The target is a MarR family DNA-binding transcriptional regulator from Bauldia litoralis.

Target sequence: MQRRNASLHLLLHTAHLVEEALRDDFAAIGIQPRQARVLDTLERLGSVTQAEMARAHSVTAASMSTMIDRLADAGLVERRQHPQRRRDHIVSLTARGRDLLGAVDQVWQRCDERIESLIGKRQAKEYFATTRALRDGLGGEAPHRRAAKTAG

Starting binder: GIGSPADRERRANVGFLAATMAKNARKQRKSTKPPDLRRRFKRVEKKAERLAALARSDAPVSGPELFRRFLRLAEEFGAVLRDRRAAQR

Predicted structure:
Amino acid sequence: MQRRNASLHLLLHTAHLVEEALRDDFAAIGIQPRQARVLDTLERLGSVTQAEMARAHSVTAASMSTMIDRLADAGLVERRQHPQRRRDHIVSLTARGRDLLGAVDQVWQRCDERIESLIGKRQAKEYFATTRALRDGLGGEAPHRRAAKTAG
Amino acid sequence: GIGSPADRERRANVGFLAATMAKNARKQRKSTKPPDLRRRFKRVEKKAERLAALARSDAPVSGPELFRRFLRLAEEFGAVLRDRRAAQR
Repeated sequence: MQRRNASLHLLLHTAHLVEEALRDDFAAIGIQPRQARVLDTLERLGSVTQAEMARAHSVTAASMSTMIDRLADAGLVERRQHPQRRRDHIVSLTARGRDLLGAVDQVWQRCDERIESLIGKRQAKEYFATTRALRDGLGGEAPHRRAAKTAG
Repeated sequence: GIGSPADRERRANVGFLAATMAKNARKQRKSTKPPDLRRRFKRVEKKAERLAALARSDAPVSGPELFRRFLRLAEEFGAVLRDRRAAQR
């Protein structure tokens, strides 16, 4: 038994372990966790500019542009120039990207099932609800709040 | 149903995804030393190649069924990757 164990350290360590497992599962379908989150955002919001995407994911415009390049090269997204802002692009899912989201959903579901198997369904439900409340209180995005609402 | 434009598009997409998985599994196999893990990656590679070929063929298998097979194979591939990561610790 450890002499000291801060609650936040436990949270961060757990998140790291989950992310390692997710990385392997997403690699099996040919993408990275951050790319999966971008695809999820596009499904929820439809067409989104690269600038809006960068802000939503708290990354630089250059980082998002590189990520979108790789997704487009894989045929998962398509982009077109913004009609008024020449240096911005509107990004949307292709049919292939939408199909891959079915596999992305299975990866998320498998992670949830693994957590349920470790701590039981009731405790997992409480954990997910509490974790959602914490994310919301920290100003995180609420994935169920609205689909396809104003992005621009 | 089988043969609709939507079904043909789903089949083509599964074919692409499976072919990509086969290439990735081959890359993982070539960079992996333990013989048991190498054999498991080879199995994934071969299954993915067969699935891609099936998706391109005239076989009467629906796009949704091909996608379900892709999902099962993705689970197998992910398990090999996780087992390799665990063995490296």

Every structure and binding outcome here is a computed prediction, with no laboratory measurement behind it.

## Design 1: F16V

Problem: F16, in the binder's first helix, rests against the target's R96. What does the smaller side chain of F16V do?

Solution: Predicted affinity rises, and this design becomes the reference. V16 still touches R96, so the contacts alone don't explain the gain. A compact aliphatic group may fit beside the arginine more easily than a ring.

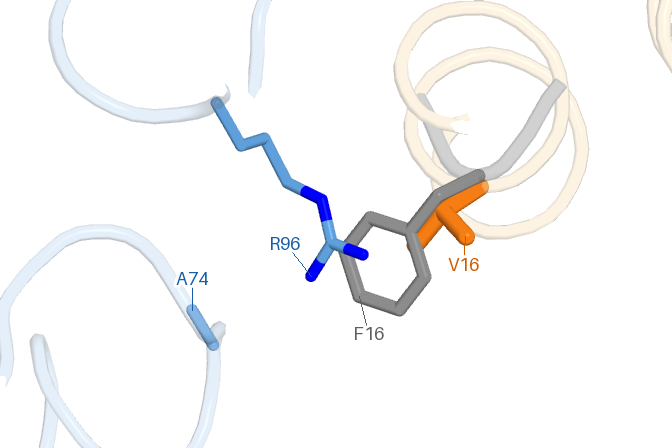
F16V near the target's A74 and R96, with the old side chain gray, the new one orange and target residues blue. Only one of the repeated predictions is pictured each time, with dashes for its possible hydrogen bonds; the text counts only contacts that most of the models share.

## Design 2: Q88R

Problem: Q88, near the end of the binder's third helix, has no lasting contact with the target. Does the positive charge of Q88R matter?

Solution: Predicted affinity holds level, so the reference stands. R88 finds no steady partner either, which probably leaves its charge with little to do.

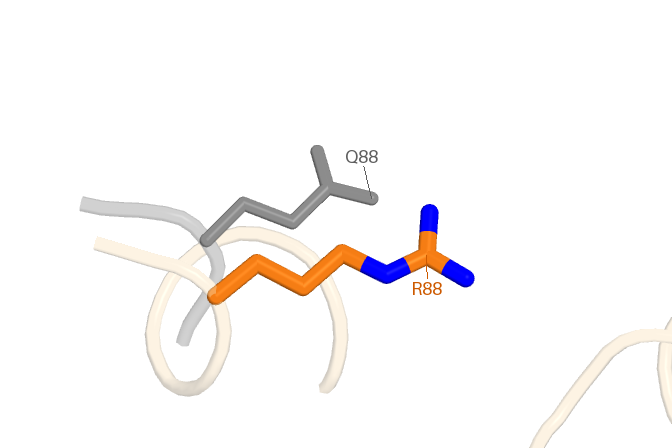
Q88R, with no target residue near enough to draw.

## Design 3: L81N

Problem: The binder's L81, in helix 3, lies against the target's D24 and A28. How does the polar replacement L81N fare?

Solution: Predicted affinity falls, and L81 stays. N81 touches D24 and hydrogen-bonds to its backbone, but leaves A28. The binder's N24 also loses its hydrogen bond to the backbone of target A27. The new bond probably cannot repay the lost nonpolar contact and the cost of taking an amide out of water.

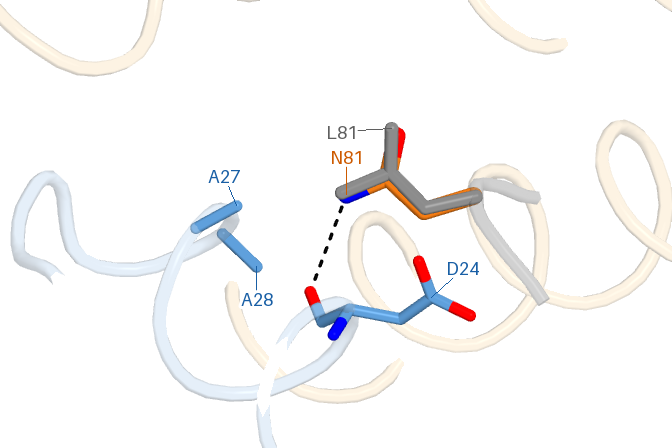
L81N beside the target's D24, A27 and A28.

## Design 4: T20N

Problem: T20, in binder helix 1, makes no steady target contact. What comes of T20N, which trades one small polar residue for another?

Solution: There is no real shift in predicted affinity, and the change is dropped. N20 also stays out of regular contact, the likely reason it matters so little.

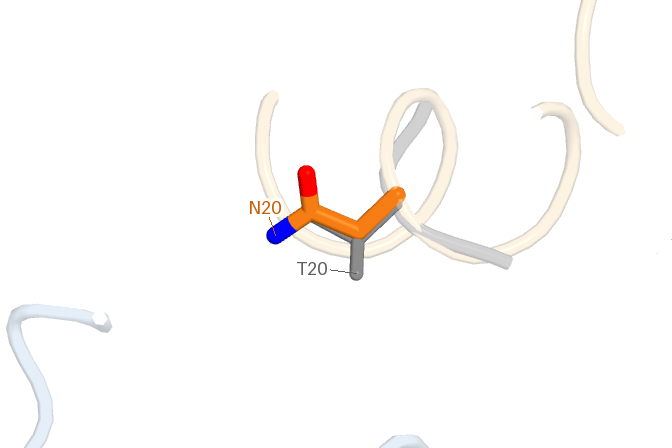
T20N, with no target residue close enough to show.

## Design 5: F67K

Problem: The ring of F67, in binder helix 3, covers the target's D99, G102 and A103. What happens when F67K brings a positive charge near that aspartate?

Solution: Predicted affinity falls sharply, so the reference keeps F67. K67 touches only D99, without a salt bridge. The binder's F70 picks up target L100 and its L71 picks up G102, but this doesn't compensate. Glycine and alanine leave a shallow surface that likely suits a flat ring better than a flexible, charged chain.

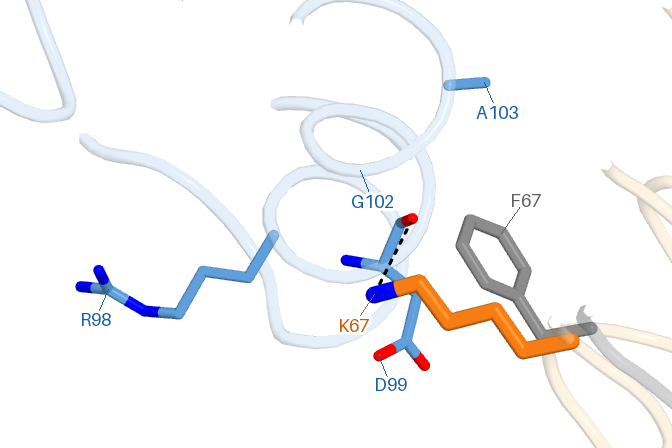
F67K with the target's R98, D99, G102 and A103.

## Design 6: F70M

Problem: F70, also in binder helix 3, leans on the target's I29. What is the effect of F70M, which is still hydrophobic but more flexible?

Solution: A steep fall in predicted affinity leaves F70 in place. The variant cannot be positioned reliably on the target, so its contacts are unknown. The ring may supply bulk and rigidity that methionine lacks.

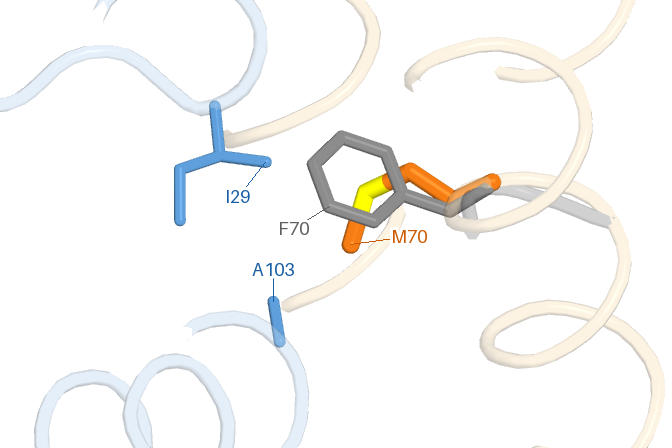
F70M overlaid on the reference's pose, with the target's I29 and A103.

## Design 7: A86R

Problem: A86, late in binder helix 3, has no regular partner on the target. Does the long, charged side chain of A86R make a difference?

Solution: Predicted affinity is essentially unchanged, and so is the reference. Despite its reach, R86 forms no lasting target contact, and presumably stays in solvent.

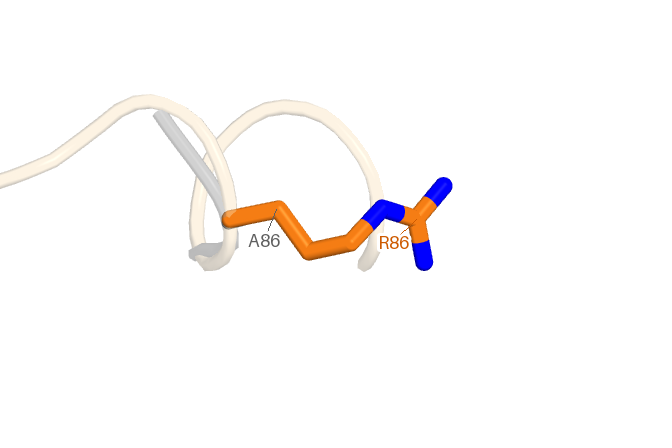
A86R, too far from the target for any of its residues to be drawn.

## Design 8: L81M

Problem: The binder's L81 touches the target's D24 and A28. How does L81M, a longer and unbranched nonpolar option, compare?

Solution: The predicted affinity falls, so leucine remains. M81 keeps both neighbors and reaches the target's A27 too, but wider contact need not mean better fit. Together with L81N, this suggests that leucine's branched shape matters alongside its hydrophobicity.

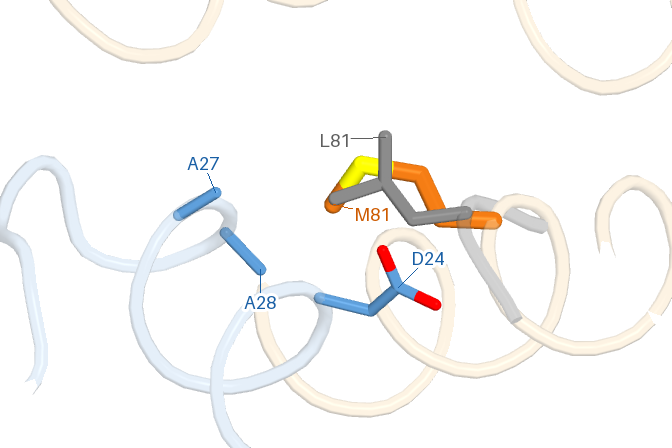
L81M next to the target's D24, A27 and A28.

## Design 9: Q28A

Problem: Q28, in binder helix 1, has no persistent target contact. What follows from trimming it with Q28A?

Solution: This time predicted affinity rises, and the new reference carries F16V and Q28A. The contacts offer no explanation: the new alanine has no steady partner, and the binder's N24 loses its hydrogen bond to the backbone of target A27. Alanine favors helices, so it may steady the binder itself.

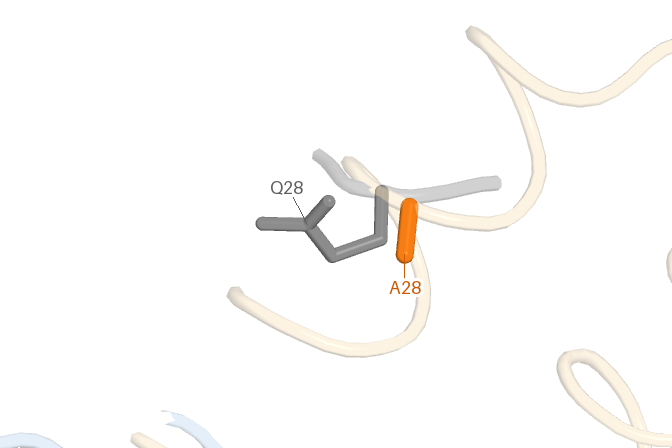
Q28A, with no target residue within drawing range.

## Design 10: R82L

Problem: R82, in binder helix 3, forms a salt bridge with the target's D25 and touches D24 and R114, the latter sharing its positive charge. What does the neutral R82L do to this balance?

Solution: Predicted affinity falls a long way, and R82 is retained. L82 touches only D24, and the binder's F67 loses contact with target G102. The salt bridge is probably worth much more than any relief from repulsion by R114.

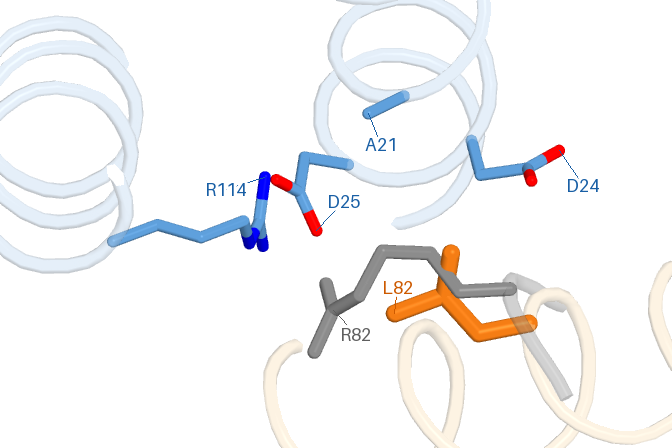
R82L among the target's A21, D24, D25 and R114.

## Design 11: F77M

Problem: F77, in binder helix 3, sits against the target's A28. How does F77M perform there?

Solution: The result is a fall in predicted affinity, so F77 stays. M77 still meets A28, while the binder's R85 loses a salt bridge to target E20. A broad ring may cover the small alanine better and hold the helix more firmly.

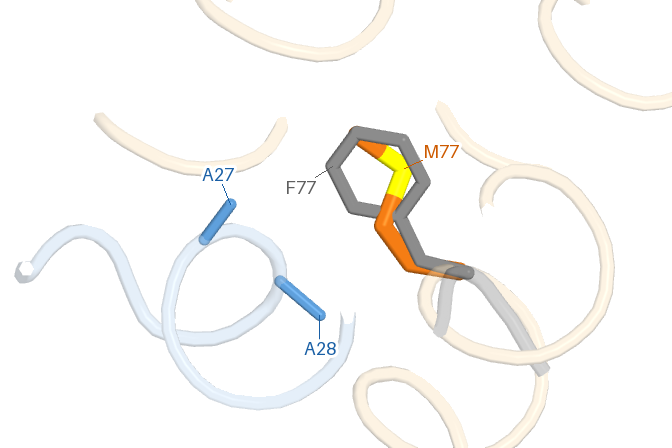
F77M by the target's A27 and A28.

## Design 12: L71V

Problem: The binder's L71, in helix 3, contacts the target's A103 and Q106. What does shortening it with L71V do?

Solution: Predicted affinity hardly moves, and the reference keeps leucine. V71 reaches the same target residues, suggesting that this spot tolerates some variation in nonpolar size.

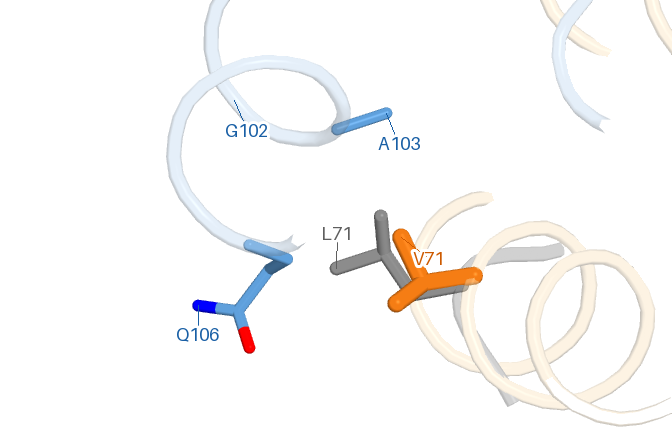
L71V facing the target's G102, A103 and Q106.

## Design 13: L17F

Problem: In the reference, L17 of binder helix 1 touches the target's R96 and L100. How does the larger, aromatic L17F fare?

Solution: Predicted affinity rises, and L17F joins F16V and Q28A in the reference. F17 keeps both neighbors and adds target D99. The ring likely fills the space along the target's helix more fully. The gain comes even though binder R82 loses contact with target R114 and binder R85 loses its salt bridge to target E20.

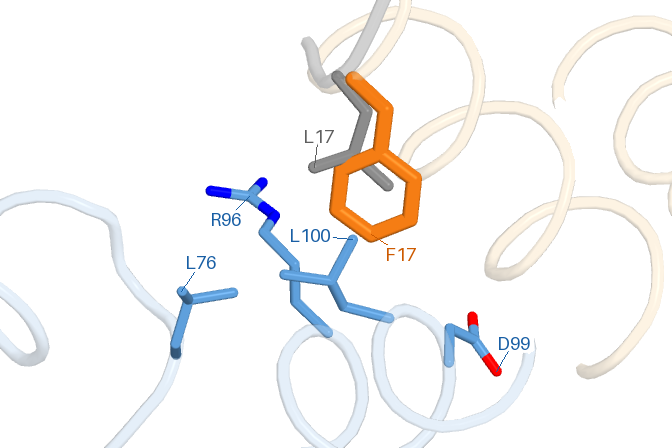
L17F with the target's L76, R96, D99 and L100.

## Design 14: G78A

Problem: G78, in binder helix 3, only grazes the target's D24, D25 and A28. What does the methyl group of G78A contribute?

Solution: Predicted affinity stays about the same, so the change is not kept. A78 meets target D25, while binder L81 loses a contact with target A27. These small effects may cancel.

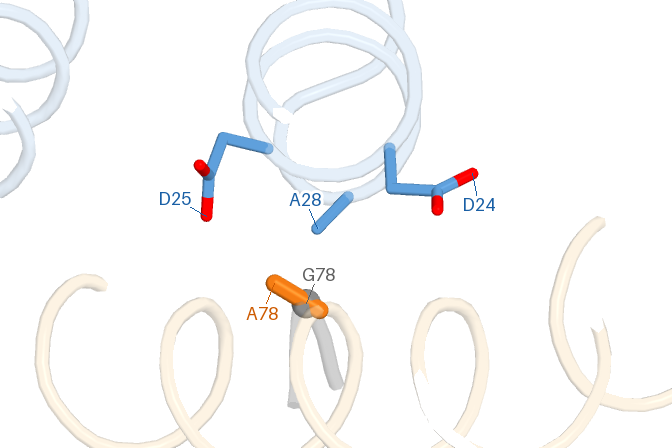
G78A near the target's D24, D25 and A28.

## Design 15: V16I

Problem: The binder's V16 rests against the target's R96. What happens when V16I lengthens it by a carbon?

Solution: No meaningful difference appears in predicted affinity, and V16 remains. I16 only brushes R96, and binder L81 again loses target A27. Since valine and isoleucine fare alike, shedding the original ring may matter more than close contact with R96.

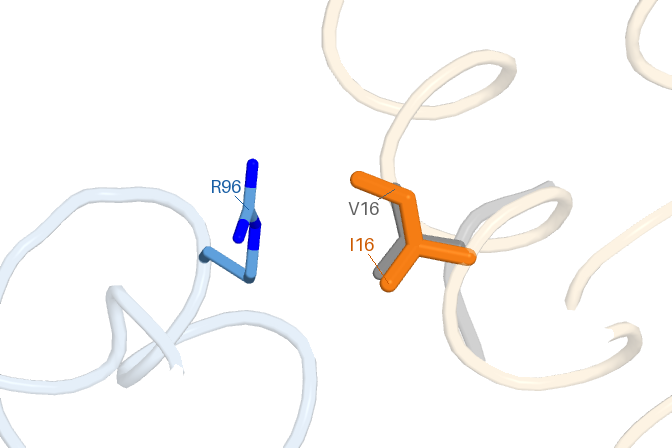
V16I beside the target's R96.

## What this target wants

The best design combines F16V, L17F and Q28A. Its predicted affinity is far above that of the starting binder, and its interface is modelled with confidence.

Final binder: GIGSPADRERRANVGVFAATMAKNARKARKSTKPPDLRRRFKRVEKKAERLAALARSDAPVSGPELFRRFLRLAEEFGAVLRDRRAAQR

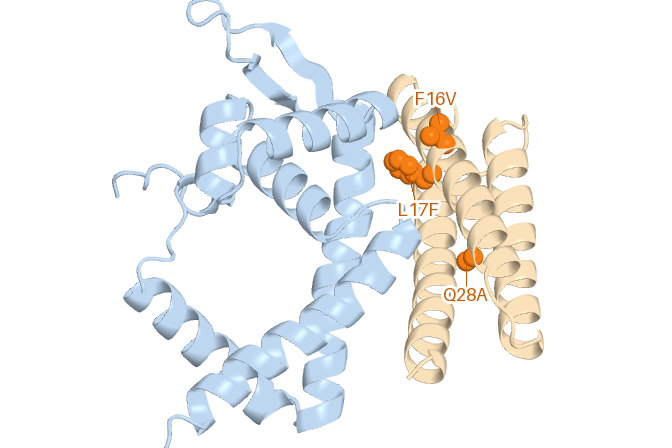
The final complex, with the target pale blue, the binder pale orange and side chains that differ from the start shown as orange spheres.

The predictions favor aromatic rings on the binder: F17 against the target's R96, D99 and L100, F67 over D99, G102 and A103, F70 against I29, and F77 against A28. Leucine suits binder position 81, while position 71 accepts leucine or valine, and position 16 prefers valine or isoleucine to phenylalanine. Alanine is favored over glutamine at binder position 28, perhaps through helix stability.

Among charged residues, the predictions favor keeping binder R82 opposite the target's D25. The binder's R10, R85 and R89 also form modelled salt bridges, to target D99, D24 and E20 respectively, and its N13 hydrogen-bonds to R96 and D99, though none of these is tested by a change.

The changes to avoid, by these predictions, are methionine at binder positions 70, 77 or 81, lysine at 67, asparagine at 81 and leucine at 82. Adding arginine at 86 or 88, away from the target, brings no predicted benefit.